Refining a minibinder against YtxJ

The target is the bacillithiol system redox-active protein YtxJ from Paenisporosarcina cavernae, and the binder is a helical miniprotein of 90 residues. Every structure and outcome here is a computer prediction, and none comes from an experiment.

Target sequence: MTYMHTITTTEQWEQAKEHSRSEAVFVMKTSNTCPISLRAEIEYKQFETNVPKYNLVVQHARDISNLIAEELDVRHESPQVFLLKDGECIWQETHSAITRKTLQEAAENFA

Starting design: HLSEEERAQIYGQIGFAIFRRVVDNLDDPEIIRRGTELMDRLSEEYAEEFGGPPFVEDEEFDEEAAEEWDPAERQLRYMHWVLRKLLKQL

The starting design lays its first and fourth helices against a target helix that includes Pro35, Leu38, Arg39 and Ile42. From the binder's first helix, Phe16 covers target residues Thr33, Cys34, Pro35 and Leu38, and Phe19 touches Pro35, Leu38 and Ile42. Binder Val23 continues this nonpolar stripe, while Arg20 forms a salt bridge with target Glu41. In the following binder loop, Leu26 and Asp27 reach the target's Met1.

On the binder's fourth helix, Gln75, Tyr78 and Met79 gather around target Pro35. Binder Val82 rests on target Arg39, Leu86 rests on Ile42, and Gln89 donates or accepts a hydrogen bond at Arg100. Each trial applies mutations to the best design so far, called the parent, and is judged against it. All mutations are in the binder.

Trial 1. Val23Thr in the first helix is combined with Gln75Ile and Tyr78Ala in the fourth, and predicted affinity decreases sharply. No reliable bound pose emerges. In the parent, Val23 lies against target Leu38, Glu41 and Ile42, and Gln75 touches Pro35. Tyr78 covers target Pro35, Ile36 and Arg39 and hydrogen bonds to the arginine. Alanine can replace neither that ring nor its hydroxyl, and threonine brings polarity into a largely nonpolar contact. Either could be costly, but the three mutations cannot be separated. The parent stays.

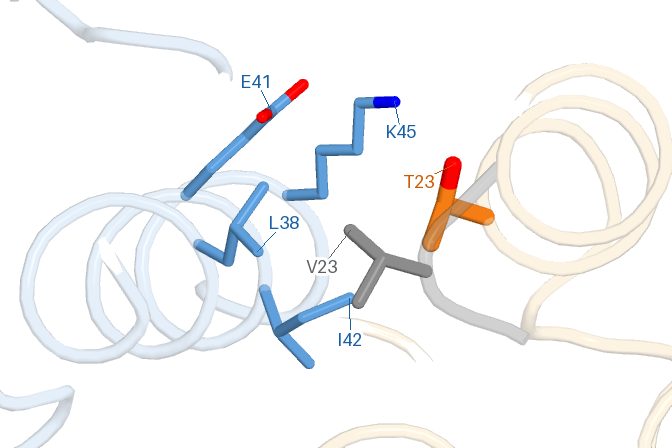
Val23Thr beside target Leu38, Glu41, Ile42 and Lys45, with the old side chain gray, the new one orange and the target's residues blue. The close-ups each come from a single predicted structure, whose polar contacts are dashed; only those that persist from model to model count as bonds in the text.

Trial 2. Val82Gly, alone in the fourth helix, is predicted to be strongly deleterious. The valine lies against target Arg39, whose long hydrocarbon stem offers a surface for nonpolar packing, and without it the binder has no dependable placement. Glycine removes the side chain and also tends to destabilize helices, so the cause may be lost packing, a looser helix or both. Val82 is retained.

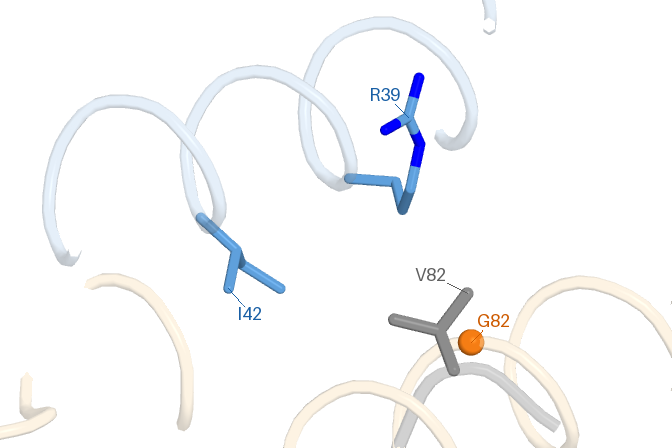
Val82Gly near target Arg39 and Ile42, with the variant laid onto the parent's pose.

Trial 3. With Gln75Asp in the fourth helix, predicted affinity increases. Both the old and new side chains touch target Pro35, so the contacts alone do not explain the gain. One possibility is that a short, negatively charged side chain suits this spot near the start of a target helix, where the backbone carries partial positive charge. The Asp75 design becomes the parent.

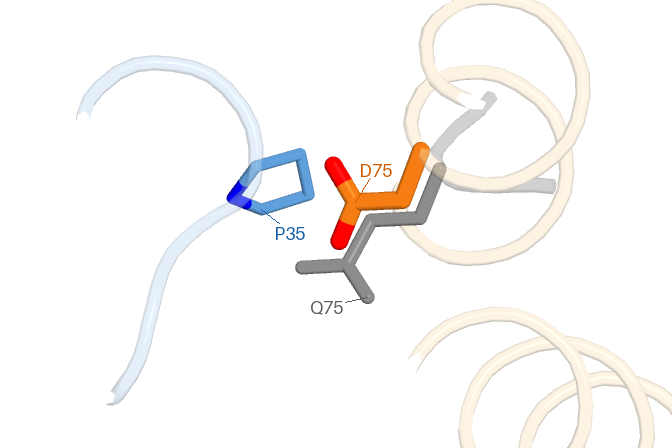
Gln75Asp next to target Pro35.

Trial 4. Phe16Leu in the first helix and His80Arg in the fourth together have a large negative predicted effect. The parent's Phe16 spreads across target Asn32, Thr33, Cys34, Pro35 and Leu38, whereas His80 has no lasting contact with the target. The variant cannot be docked with confidence. Losing the broad aromatic ring is a tempting explanation, but a paired change cannot establish it. Neither mutation is carried forward from this trial.

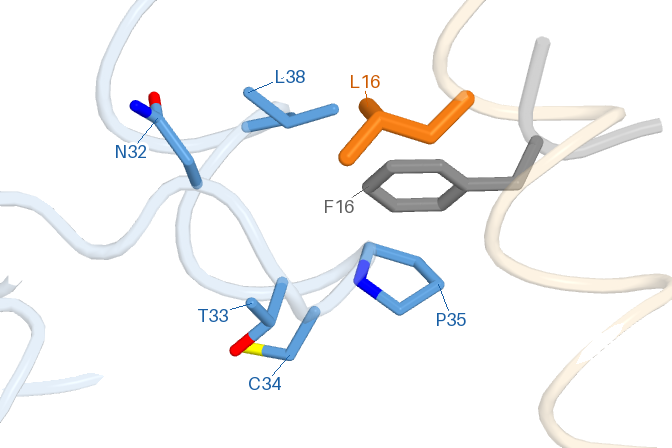
Phe16Leu modelled onto the parent's pose, by target Asn32, Thr33, Cys34, Pro35 and Leu38.

Trial 5. Arg20Ile in the first helix is paired with Asp27Val in the loop after it, and predicted affinity falls steeply. In the current parent, Arg20 hydrogen bonds to target Asn32 and Asp27 touches target Met1. Isoleucine cannot make that side-chain bond, and the branched valine may restrict the loop's shape. With no trustworthy pose for the variant, these remain inferences. The parent is unchanged.

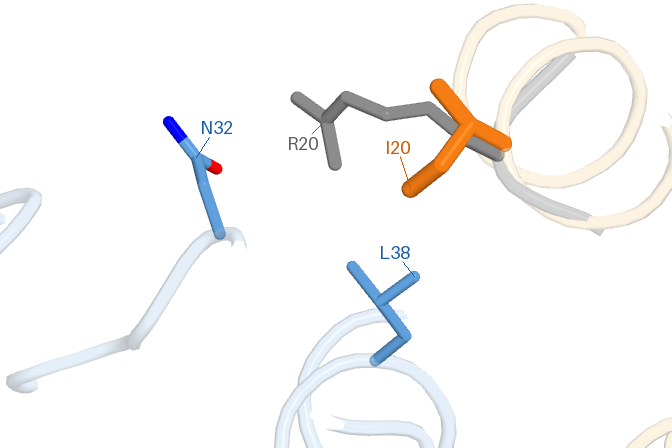
Arg20Ile near target Asn32 and Leu38, with the variant placed on the parent's pose.

Trial 6. The predicted effect of Leu86Arg, late in the fourth helix, is negative. Leu86 only grazes target Ile42 and Gln46 in this parent, while the arginine forms a salt bridge with target Glu43. Binder Leu90 also gains contacts with Ile42 and Glu43 and a backbone hydrogen bond to Arg100. However, binder Asp27 leaves target Met1, and binder Gln89 loses its bond to Arg100. The new salt bridge apparently does not pay for this rearrangement, perhaps because water competes well for charges at the rim of an interface. Leu86 stays.

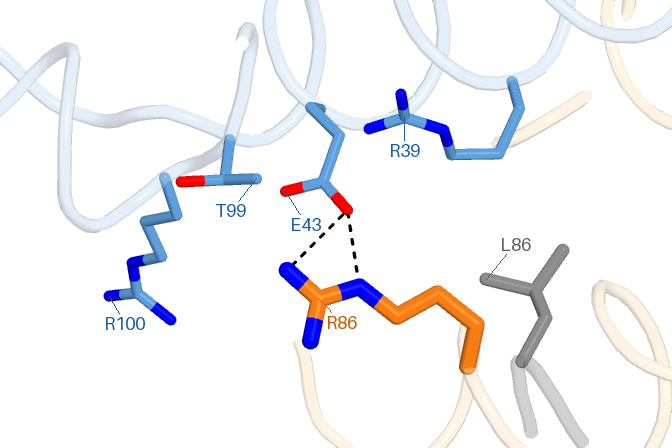
Leu86Arg among target Arg39, Glu43, Thr99 and Arg100, with the parent laid onto the new pose.

Trial 7. Phe16Leu and Arg21Lys, both in the first helix, are predicted to be beneficial. Leu16 keeps only target Thr33 of the broad patch that phenylalanine covered, and position 21 makes no steady target contact with either side chain. The contacts offer no clear reason for the gain. Still, the result shows that an aromatic ring is not required at position 16, and that Phe16Leu alone cannot be assumed to explain trial 4. Both mutations enter the parent.

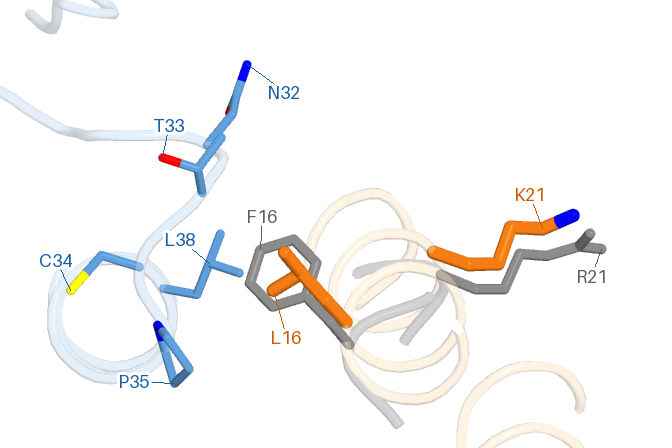
Phe16Leu and Arg21Lys, shown with target Asn32, Thr33, Cys34, Pro35 and Leu38.

Trial 8. Leu16Met revisits the same first-helix position and is predicted to be neutral. The longer, flexible methionine trades leucine's contact with target Thr33 for contacts with Cys34, Pro35 and Leu38. This patch seems to accept nonpolar side chains of different shapes, and touching more of it brings no evident reward. The parent keeps Leu16.

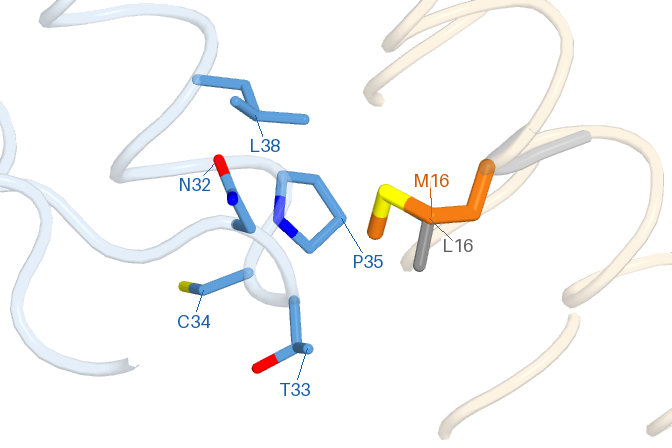
Leu16Met alongside target Asn32, Thr33, Cys34, Pro35 and Leu38.

Trial 9. Leu16Asp and Phe19Val in the first helix join Tyr78Ala in the fourth, and predicted affinity decreases greatly. No convincing complex is obtained. Aspartate puts a charge where leucine meets target Thr33, valine shortens the side chain that spans Pro35, Leu38 and Ile42, and alanine again removes the tyrosine's packing and its bond to Arg39. Stripping so much nonpolar surface from both helices plausibly undoes the fit, though the share of each mutation is unknown. All three are discarded.

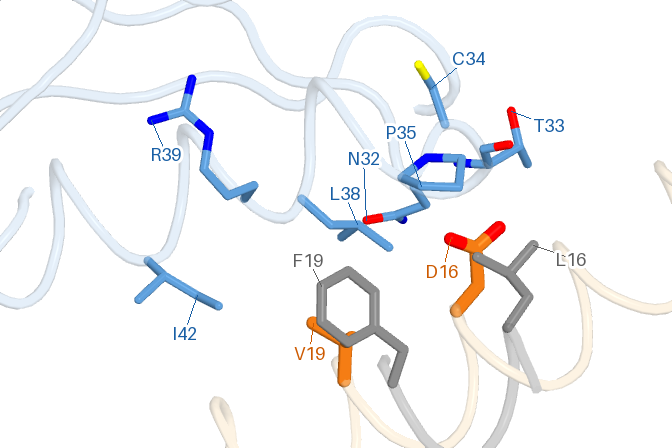
Leu16Asp and Phe19Val on the parent's pose, near target residues including Thr33, Pro35, Leu38 and Ile42.

Trial 10. Arg7Ile and Val23Ile in the first helix, with Trp69Leu in a loop, are predicted to be strongly deleterious. Positions 7 and 69 make no steady target contact before or after. Ile23 keeps valine's contacts with target Leu38, Glu41 and Ile42 and its backbone hydrogen bond to Lys45, and it adds packing against that lysine. Meanwhile binder Phe19 loses target Pro35, and binder Arg20 loses Leu38. The extra bulk may shift the helix, or the other mutations may disturb the binder's own fold. The parent stands.

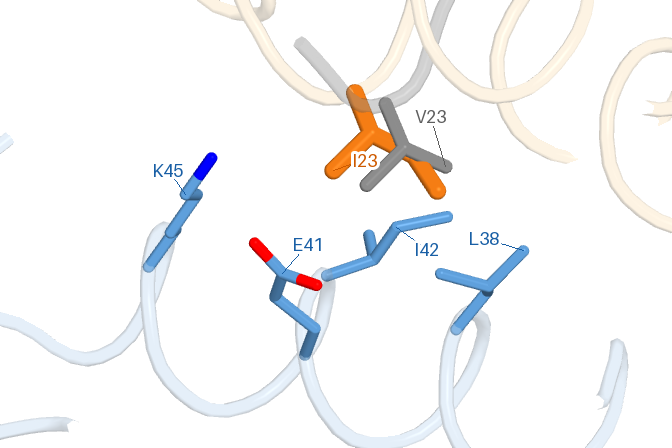
Val23Ile against target Leu38, Glu41, Ile42 and Lys45.

Trial 11. Combining Arg20Pro in the first helix with Leu86Thr and Gln89Ile in the fourth gives a large drop in predicted affinity. In the parent, Arg20 touches target Asn32 and Leu38, Leu86 rests on Ile42, and Gln89 only brushes Gln46 and Arg100. The variant's binding pose is unresolved. Proline is a natural suspect because it lacks the backbone NH that a helix needs, but the smaller, polar threonine could also weaken packing on Ile42. None of these mutations is kept.

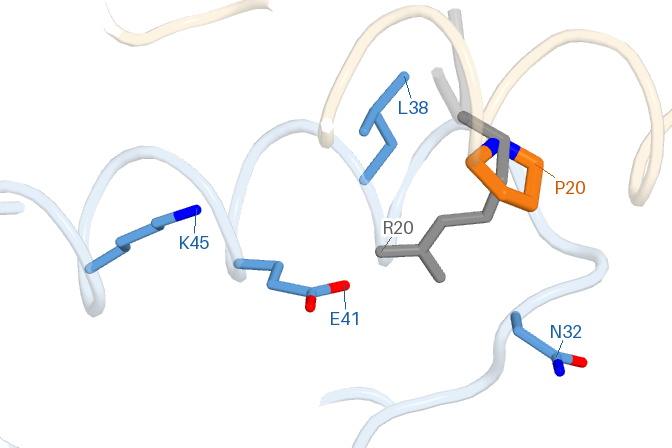
Arg20Pro near target Asn32, Leu38, Glu41 and Lys45.

Trial 12. Asp75Tyr and Met79Leu, a turn apart on the fourth helix, have a strongly negative predicted effect. Tyr75 still touches target Pro35 and adds a hydrogen bond to the backbone of Thr33. Leu79, however, gives up methionine's contact with Pro35 and hardly reaches Leu38. On the first helix, Phe19 loses target Pro35, and both Arg20 and Val23 lose Leu38. A bulky ring beside a branched leucine may seat the binder differently, at a cost that the new bond does not cover. Asp75 and Met79 remain.

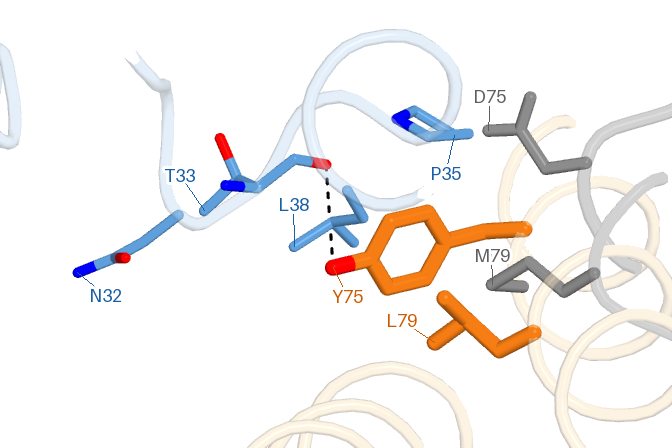
Asp75Tyr and Met79Leu around target Asn32, Thr33, Pro35 and Leu38.

Trial 13. Gly12Ala in the first helix leaves predicted affinity essentially unchanged. Neither residue makes a steady contact with the target. Alanine generally favors a helix more than glycine does, but any such benefit does not show here, and the parent retains Gly12.

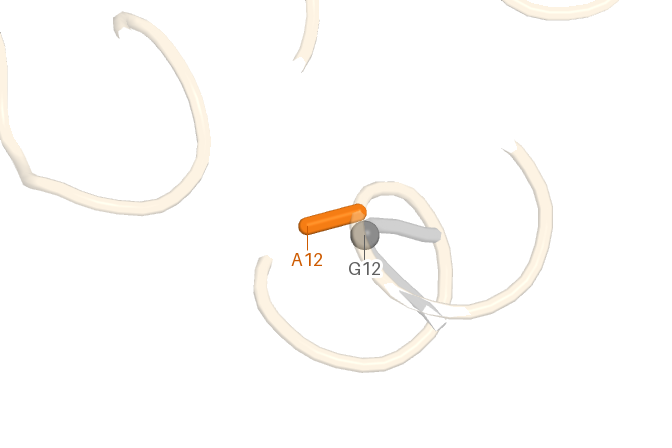
Gly12Ala, with no target residue close enough to be drawn.

Trial 14. When Ile10Ala and Val23Ile in the first helix accompany Gln89Asn in the fourth, predicted affinity decreases. Position 10 stays clear of the target, and the shorter Asn89 loses glutamine's faint contacts with target Gln46 and Arg100. Ile23 again adds packing on Lys45, and binder Trp81 gains a contact with target Arg39. Against this, Leu16 loses target Thr33, Phe19 loses Pro35, and Arg20 loses Leu38. The last two losses repeat those of trial 10, hinting that isoleucine at position 23 nudges the helix, although it is never tested alone. The variant is set aside.

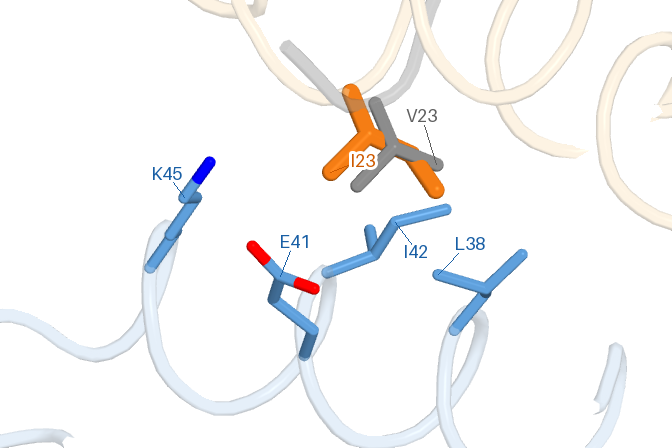
Val23Ile with target Leu38, Glu41, Ile42 and Lys45.

Trial 15. For Phe19Met in the first helix with Ala72Val and His80Arg in the fourth, the predicted effect is positive. Met19 keeps target Leu38 but gives up the ring's contacts with Pro35 and Ile42, and binder Arg20 loses Leu38. Positions 72 and 80 have no steady target contact in either design. A flexible methionine may let the helices settle better, but the contacts do not explain the gain or assign it to one mutation. Similar contact losses accompany the declines in trials 10 and 14, so they are a poor guide by themselves. His80Arg, part of the unfavorable pair in trial 4, is evidently tolerated in this setting. All three mutations pass into the parent.

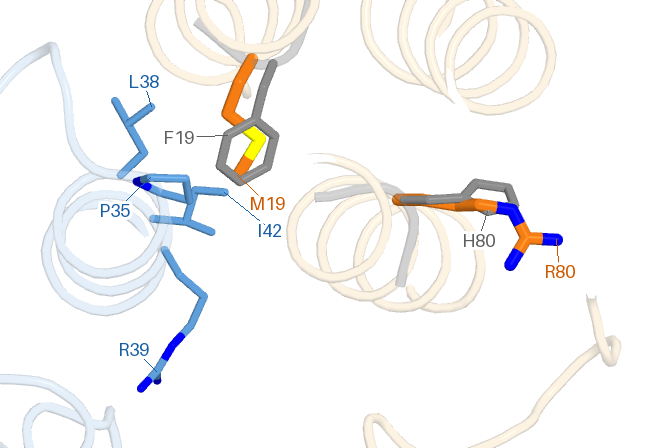
Phe19Met and His80Arg, shown with target Pro35, Leu38, Arg39 and Ile42.

Trial 16. Leu26Ile in the loop after the first helix and Leu86Met in the fourth helix are predicted to be deleterious. Leu26 spans target Met1, Ile42 and Lys45, whereas Ile26 keeps Ile42, picks up Gln46 and loses the other two. Met86 rests on Ile42 just as leucine does. The visible change is thus at position 26, where branching nearer the backbone may spoil the fit, though Met86 could contribute too. Both leucines stay.

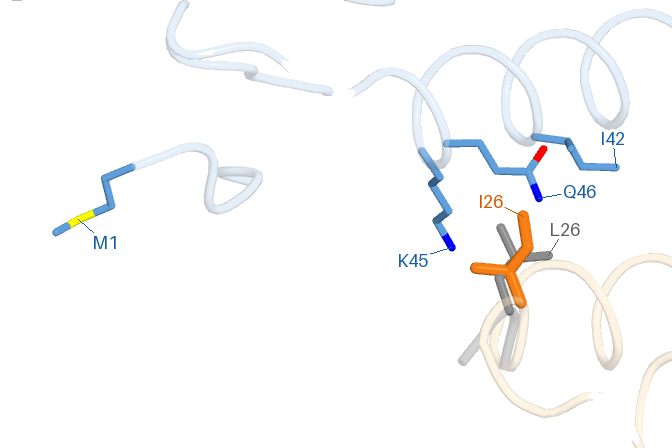
Leu26Ile beside target Met1, Ile42, Lys45 and Gln46.

The best design overall comes from trial 15 and carries Phe16Leu, Phe19Met, Arg21Lys, Ala72Val, Gln75Asp and His80Arg. Its predicted affinity is far above that of the starting design, and its interface is modelled with confidence.

Final design: HLSEEERAQIYGQIGLAIMRKVVDNLDDPEIIRRGTELMDRLSEEYAEEFGGPPFVEDEEFDEEAAEEWDPVERDLRYMRWVLRKLLKQL

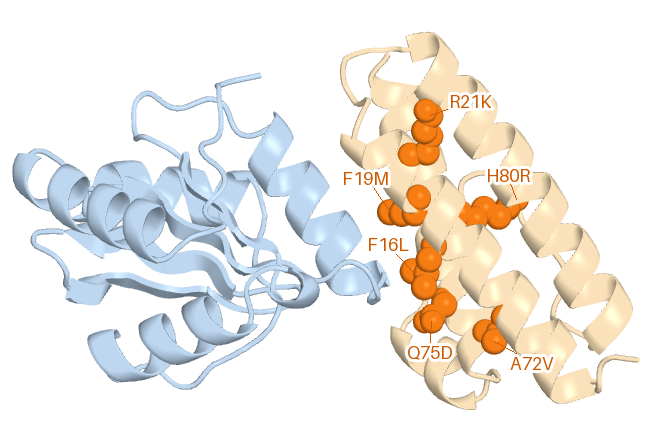
The whole final complex, with the target pale blue, the binder pale orange and the side chains that differ from the start as orange spheres.

For this target, the predictions favor two binder helices that enclose the stretch from Pro35 to Lys45, mainly with nonpolar side chains. On the first helix, medium-sized ones suffice: leucine or methionine at position 16 near target Thr33 and Pro35, methionine at 19 on Leu38, and valine at 23 on Glu41, Ile42 and Lys45. Leu26 extends the contact to target Met1. Polar partners line the edge, where binder Arg20 bonds to target Asn32 and Glu41, and binder Asp24 pairs with Lys45.

On the fourth helix, the predictions favor aspartate at position 75 beside target Pro35, the only gain traced to a single mutation. They also support valine over glycine at 82, against Arg39, and leucine over arginine at 86, against Ile42. Tyr78, which covers Pro35 and Ile36 and bonds to Arg39, and Met79 on Pro35 look worth preserving, although they are only ever changed in combination.

With the same caution, the predictions disfavor stripping nonpolar side chains from the interface, replacing Arg20 with isoleucine or proline, adding bulk at positions 23 and 75, and placing isoleucine at 26. An added salt bridge, hydrogen bond or packing contact does not reliably raise predicted affinity here, so each mutation is best judged on the whole complex and in the parent that receives it.